# Designing a nanobody against the DRBM domain of ribonuclease 3

An exposed beta sheet poses a mixed chemical problem: a binder must accommodate hydrophobic side chains, nearby charges and backbone groups that need hydrogen bond partners. Here the sheet belongs to the double-stranded RNA-binding (DRBM) domain of ribonuclease 3 from Carboxydothermus hydrogenoformans. All structures and binding effects below are computed, so treat them as plausible estimates rather than measurements.

Target: DEKTTLQELLQKEKNNVLRYEILLEEGPPHQKIFTAGVIINDKLIATGRGKSKKEAEQEAAKKALELLKN

Starting nanobody: QVQLVESGGGSVQAGGSLRLSCAASGYTSSIAVMGWFRQAPGKEREGVAALQLIAILTYYADSVKGRFTVSLDNAKNTVYLQMNSLKPEDTALYYCAARTKIRKVNVDEDVYDYWGQGTQVTVSA

Here is the predicted structure of the unmutated complex.
């Protein structure tokens, strides 16, 4: 679970505040596409898209983990 | 403390195009979303378009979809509103606005923190 992994990674550094935000919803009600953002210390770090808010948030967390690997 | 200055307004015949600019200065690194609003004489100010500056996410009011486009020049801290296929109904004072909070992209004027003075757009029949 990418969201859990990201939370654990950031907890190693005491000063990180992590939240998720749905930044955009597109499409008709039965075919909505969501864009979620990962926000760390009030900065937008990564985004992800999905057919549900949960899926979009997990994709955003995955992209954040990829950025933090380096 | 952010300052916004609009430019590019003017008069144009129906069917024409204009490009508005909004130059931001001051503490611009705090800006998350830039929005465009307009107010025609005798009407309430209404939202037109918005742009999330980091992820480049756009929102447009239904009345301008397909005709107006927002874009960003990061190097100049400037957002543009390209207005094509202009109609007399687009005549208004156009305002640029900025929001610092990272929330859903919208054109709800109550959540915008900084505002420009406006630039006039007049579209004649």
């Amino acid at each position: 679970d990418e969201k859990t992994t990201l939370q654990e990674l950031l907890q190693k550094e005491k000063n990180n505040v992590l939240r998720y935000e749905i930044l955009l919803e597109e499409g008709p009600p039965h075919q909505k596409i969501f864009t979620a953002g990962v926000i760390i210390n009030d900065k937008l770090i990564a985004t992800g898209r999905g057919k549900s808010k949960k899926e979009a948030e997990q994709e955003a967390a995955k992209k954040a983990l990829e950025l933090l690997k380096n | 403390q952010v300052q916004l200055v609009e430019s590019g307004g003017g008069s144009v015949q129906a069917g024409g195009s204009l490009r508005l600019s909004c130059a931001a200065s001051g503490y611009t690194s705090s800006i998350a979303v830039m929005g465009w609003f307009r107010q025609a004489p005798g009407k309430e100010r209404e939202g037109v378009a918005a742009l999330q500056l980091i992820a480049i996410l756009t929102y447009y009011a239904d009345s301008v979809k397909g005709r107006f486009t927002v874009s960003l020049d990061n190097a100049k801290n400037t957002v543009y509103l390209q207005m094509n296929s202009l109609k007399p109904e687009d005549t208004a004072l156009y305002y640029c606005a900025a929001r610092t909070k990272i929330r859903k992209v919208n054109v709800d004027e109550d959540v915008y923190d900084y505002w420009g003075q406006g630039t006039q757009v007049t579209v004649s029949a």

Numbering runs sequentially along each chain, not by an antibody scheme. Every mutation is in the binder, whose recognition loops are CDR1, CDR2 and CDR3. Each mutant is built from and compared with the template, the best design so far.

1. What does A55Y do in CDR2, where alanine grazes target L44 and T47? Prediction: Computed binding goes down, and the template stays. The mutant cannot be placed reliably on the target; perhaps the ring lacks room.

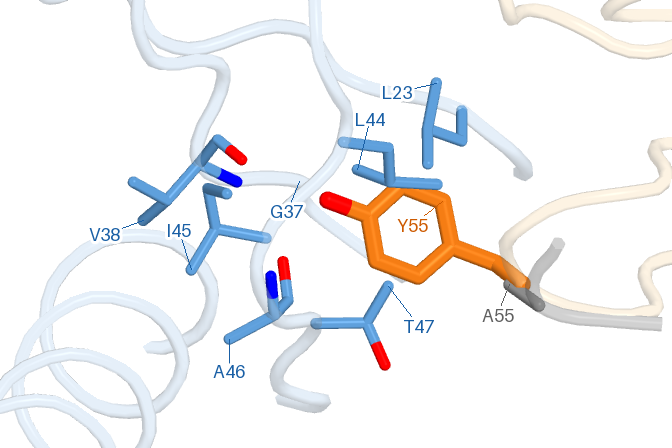
A55Y overlaid on the template's pose near target L44 and T47, with the old side chain gray, the new one orange and target residues blue. Each close-up shows one of several predicted models, with close polar atoms joined by dashes; only those that persist from model to model count as bonds in the text.

2. How does Q52Y+I102T fare? Q52 in CDR2 brushes target L44, while I102 in CDR3 rests against target I39, K43 and L44 and hydrogen-bonds through its backbone to R19. Prediction: The pair is inferior by the score and is dropped. Its placement is uncertain. Threonine may weaken hydrophobic packing, but tyrosine could also be responsible.

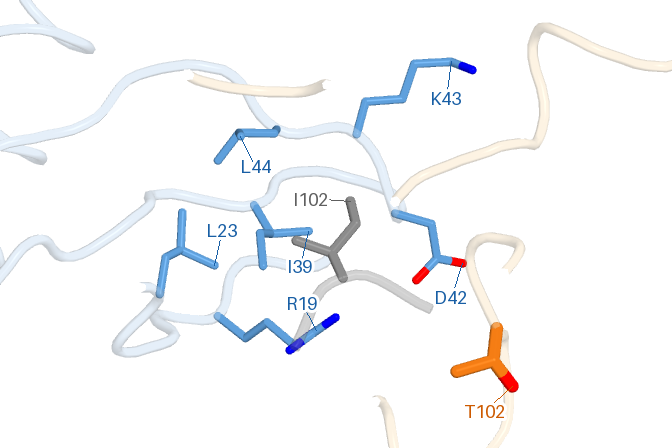
I102T overlaid on the template's pose near target R19, I39, K43 and L44.

3. What follows from I54T+R103G? I54 in CDR2 contacts target L44; R103 in CDR3 forms a salt bridge with target E21 but lies near the positive R19. Prediction: Computed binding rises sharply, making this the template. T54 keeps the L44 contact, G103 skims target E21, I22 and L23, and binder I102 loses its hydrogen bond. Relief of charge repulsion or backbone strain may outweigh the lost bonds, although neither mutation is tested alone.

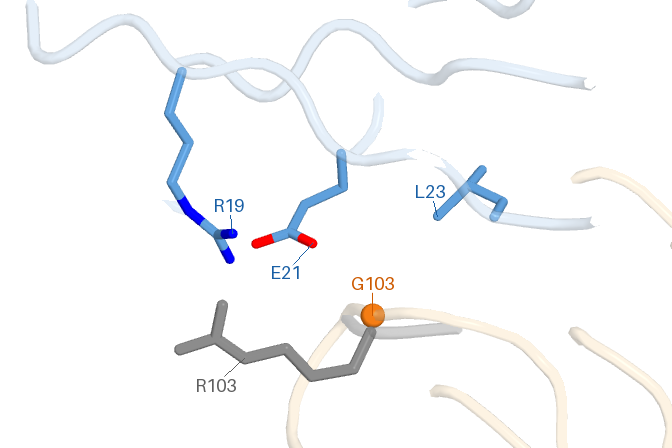
R103G beside target R19, E21 and L23.

4. What happens with Q52M+A55V+L57A in CDR2? Q52 and A55 lightly touch target L44, and L57 lies against target L23 and T35. Prediction: The effect is strongly negative by the score, so the template stands. No reliable binding arrangement emerges; shortening L57 plausibly removes useful hydrophobic contact.

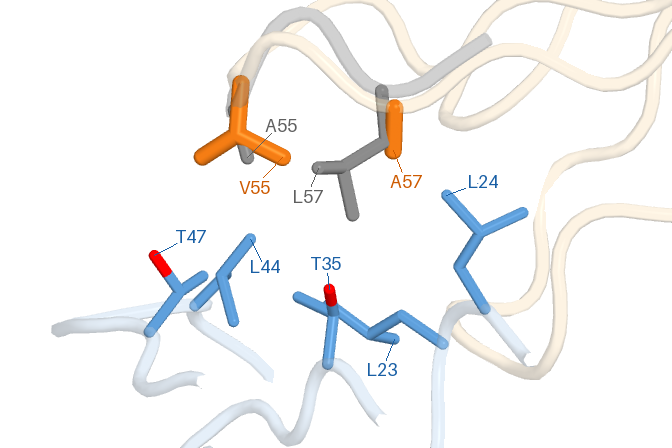
L57A and A55V with target L23, T35, L44 and T47.

5. Does V33T matter, at a CDR1 position without persistent target contact? Prediction: It is predicted to be beneficial and joins the template. T33 makes no lasting contact either, but the binder's I102 backbone regains its bond to target R19. This suggests an indirect effect on loop positioning.

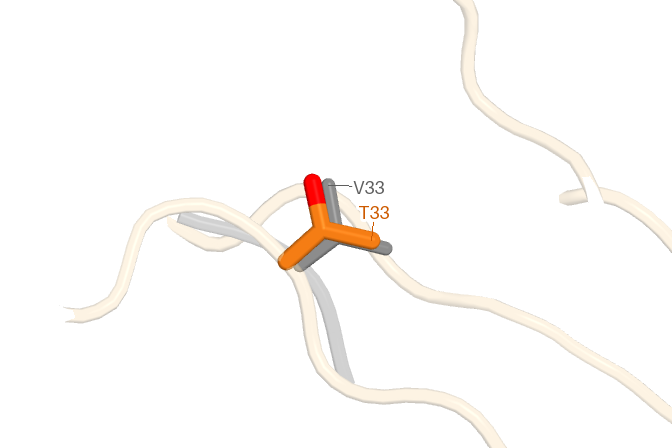
V33T, with no target residue close enough to show.

6. How does T54L+K101Q+G103L compare? T54 contacts target L44; in CDR3, K101 grazes target R19, and G103 grazes E21 and L23. Prediction: It is far inferior by the score and is discarded. With no dependable pose, crowding at position 103 is only one possible explanation.

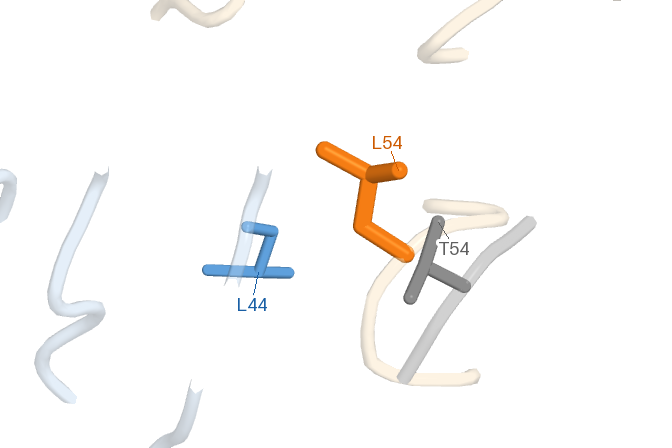
T54L overlaid on the template's pose beside target L44.

7. What about I102W+G103T+K104F in CDR3? I102 sits against target I39, K43 and L44, while G103 and K104 skim the target strand around E21 and L23. Prediction: Computed binding falls steeply, and the template is kept. The binding geometry is unresolved; three consecutive bulkier residues may fit poorly along the sheet.

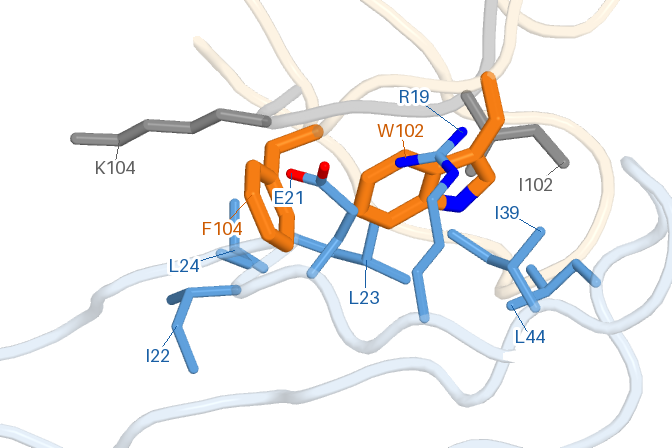
I102W and K104F overlaid on the template's pose near target E21, L23, I39 and L44.

8. What does T58E+I102V+K104R do? T58 in CDR2 brushes target L24, I102 covers target I39, K43 and L44, and K104 only just reaches the strand bearing E25. Prediction: The mutant is superior by the score and becomes the template. R104 forms a salt bridge with target E25, despite the nearby positive K53. V102 retains I39, L44 and the R19 bond, E58 remains peripheral, and binder Y59 now settles against target L24. The new contacts may explain the gain, but no mutation is isolated.

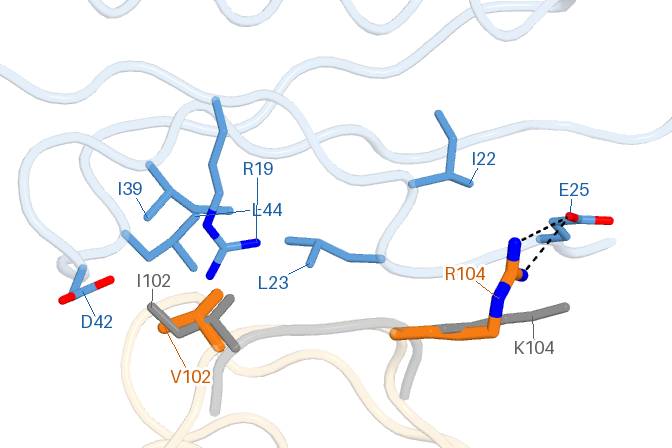
I102V and K104R with target R19, E25, I39 and L44.

9. How does L57Y+V105A fare? L57 contacts target L23 and T35; V105 in CDR3 both touches L23 and shares a backbone-to-backbone hydrogen bond with it. Prediction: The pair is predicted to be highly deleterious and is rejected. No trustworthy pose results. Tyrosine may be too bulky, or alanine too small, to cover L23 well.

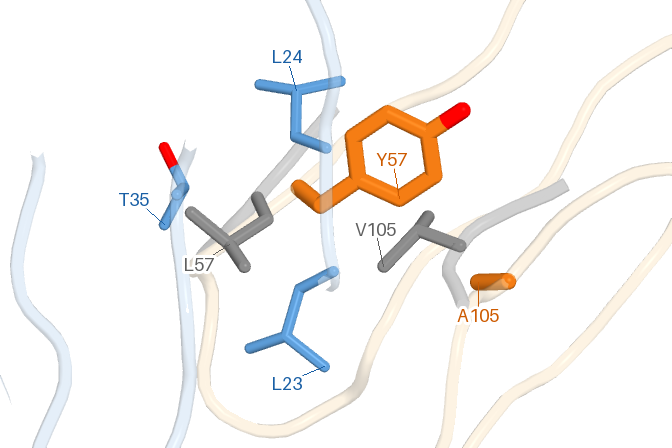
L57Y and V105A with target L23, L24 and T35.

10. What comes of T54I+A55Y+L57F? T54 meets target L44, A55 grazes L44 and T47, and L57 meets L23 and T35. Prediction: Computed binding drops greatly, leaving the template in place. The placement is unreliable. A55Y is already unfavorable alone in mutant 1, so it probably contributes.

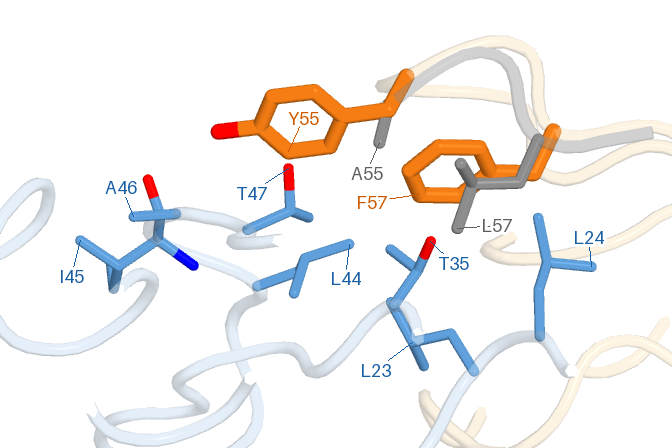
L57F and A55Y with target L23, T35, L44 and T47.

11. What does Y59P+R104K change? Y59 in CDR2 leans on target L24, and R104 pairs with target E25. Prediction: The predicted effect is negative, and neither mutation is kept. P59 still contacts L24, but K104 loses the salt bridge and only skims the strand. That loss may matter, as may proline's constraint on CDR2.

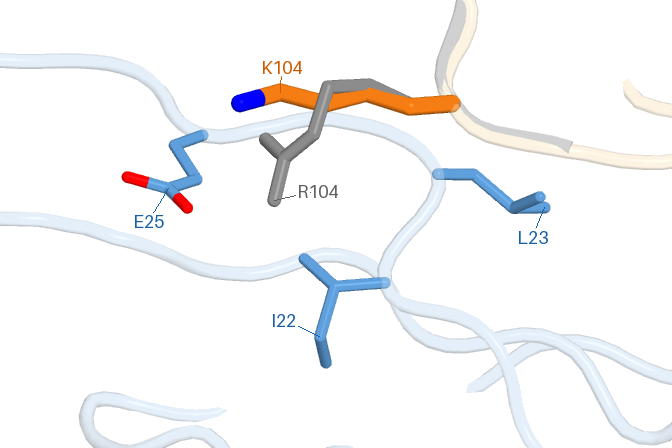
R104K with target I22, L23 and E25.

12. How does A32S+K101R+D108N compare? K101 brushes target R19, while A32 in CDR1 and D108 in CDR3 lack stable target contacts. Prediction: The set is predicted to be neutral, so the template stays. S32 and N108 remain outside the interface, and R101 approaches the like-charged R19 without evident net cost.

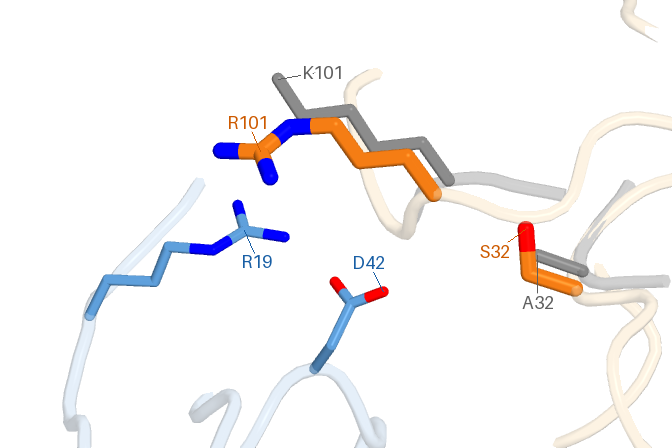
K101R and A32S with target R19 and D42.

13. What happens with T54R+K101R, where threonine rests on target L44 and lysine grazes target R19? Prediction: Computed binding is about level, and the pair is not adopted. R54 keeps the L44 contact and adds a hydrogen bond to its backbone, while R101 again nears R19. Position 54 apparently has room for a long polar side chain.

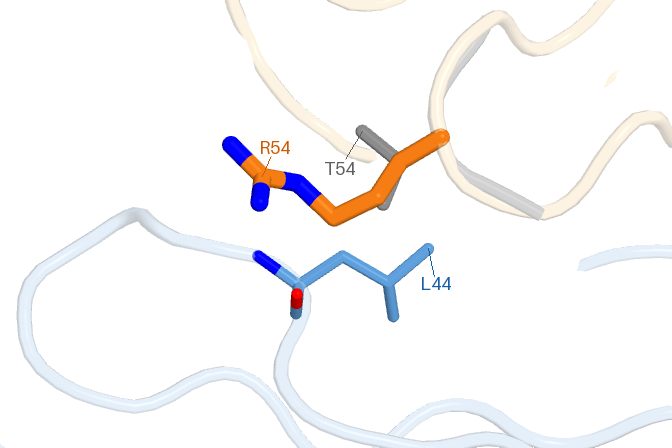
T54R beside target L44.

14. What does K101R do alone, replacing the lysine that lightly touches target R19? Prediction: The score is essentially unchanged, as is the template. R101 sits near R19, and binder L57 and V105 gain contact with target L24. Extra contacts evidently need not improve a design.

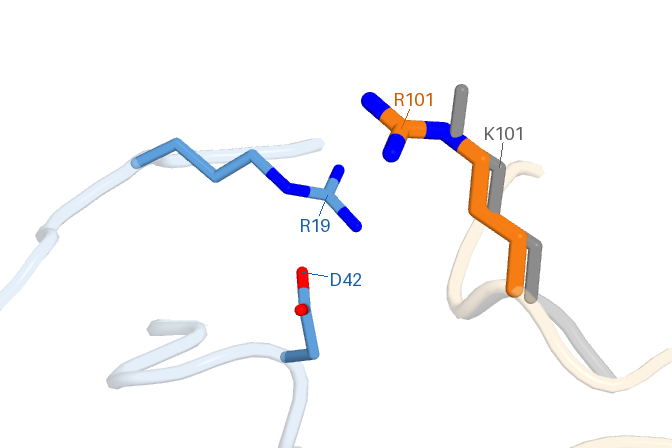
K101R with target R19 and D42.

15. What follows from L57N+R104V? L57 covers target L23 and T35, and R104 bridges to target E25. Prediction: The predicted effect is strongly negative, and the pair is dropped. The mutant has no dependable pose. Asparagine probably suits the hydrophobic contact poorly, and valine cannot form a salt bridge.

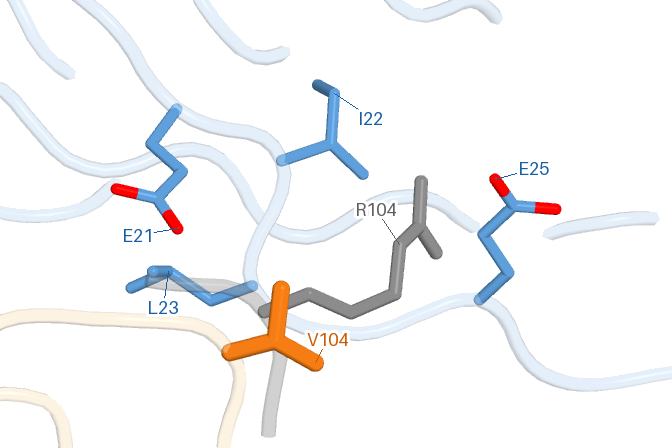
R104V with target E21, I22, L23 and E25.

16. Does E58T+D108N matter? E58 grazes target L24, and D108 has no regular target partner. Prediction: The pair is neutral by the score, and the template remains. Contacts are unchanged, suggesting that glutamate contributes little to mutant 8's gain.

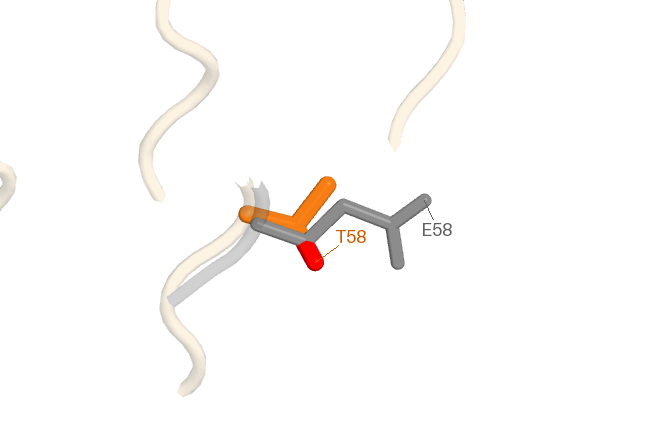
E58T, with no target residue near enough to draw.

17. How does V102I+R104P+D110E fare in CDR3? V102 contacts target R19, I39 and L44, R104 pairs with target E25, and D110 has no lasting contact. Prediction: Computed binding holds roughly steady, so the template is retained. I102 adds target K43, P104 rests against target E21, and E110 stays uninvolved. The salt bridge thus appears dispensable, perhaps because new packing compensates.

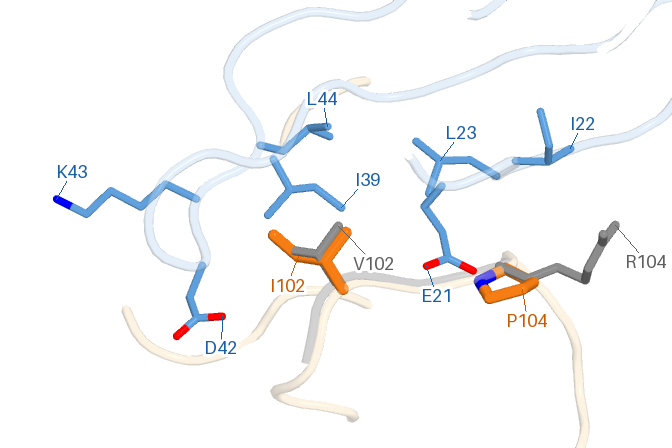
V102I and R104P with target E21, I39, K43 and L44.

18. What does Y59W+G103S+V105P do? Y59 contacts target L24, G103 skims target E21 and L23, and V105 pairs with the L23 backbone. Prediction: The mutant is far inferior by the score and is set aside. Its pose is uncertain. Proline lacks an amide hydrogen and may disrupt backbone pairing, although either other mutation could contribute.

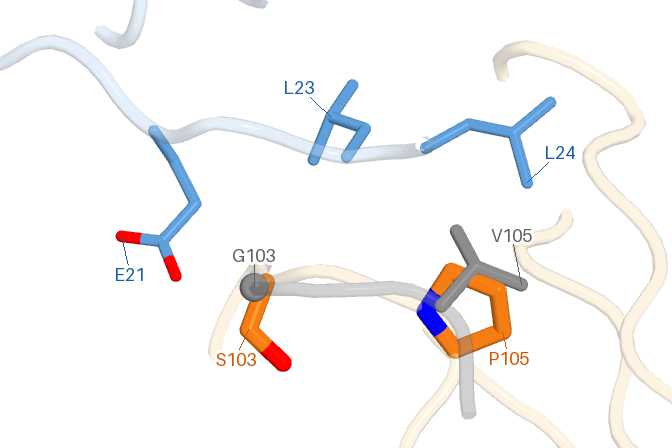
V105P and G103S with target E21, L23 and L24.

The best design overall is mutant 8, carrying V33T+I54T+T58E+I102V+R103G+K104R. Its predicted binding is far better than the starting nanobody's, with moderate confidence in the modelled interface.

Final nanobody: QVQLVESGGGSVQAGGSLRLSCAASGYTSSIATMGWFRQAPGKEREGVAALQLTAILEYYADSVKGRFTVSLDNAKNTVYLQMNSLKPEDTALYYCAARTKVGRVNVDEDVYDYWGQGTQVTVSA

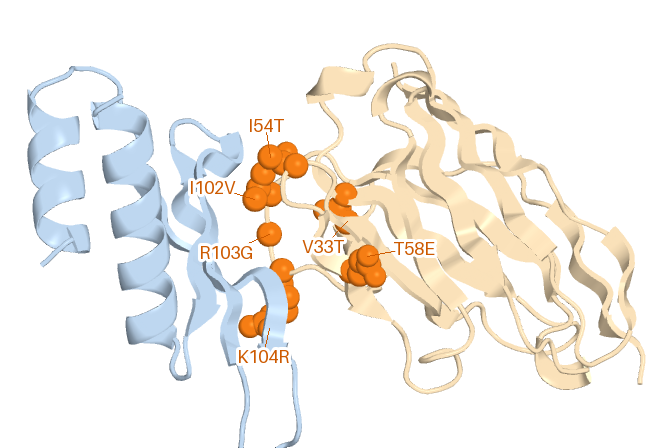
The final complex, with the target pale blue, the binder pale orange and side chains that differ from the start as orange spheres.

For this target, the predictions favor medium-sized hydrophobic side chains supported by backbone hydrogen bonds. Binder L57 covers target L23 and T35, binder V105 pairs with the L23 backbone, and valine or isoleucine at 102 covers target I39 and L44 while its backbone bonds to R19. Binder Y59 adds contact with target L24, and threonine or arginine at 54 serves against L44.

They also favor threonine at binder position 33 and, less directly, glycine at 103. At 104, arginine reaching target E25 is a good choice, though proline does comparably in one combination. The clearest thing to avoid is tyrosine at 55. Replacing L57, G103 or V105, or putting threonine or tryptophan at 102, also accompanies lower computed binding, but those warnings come from mutants with several changes at once.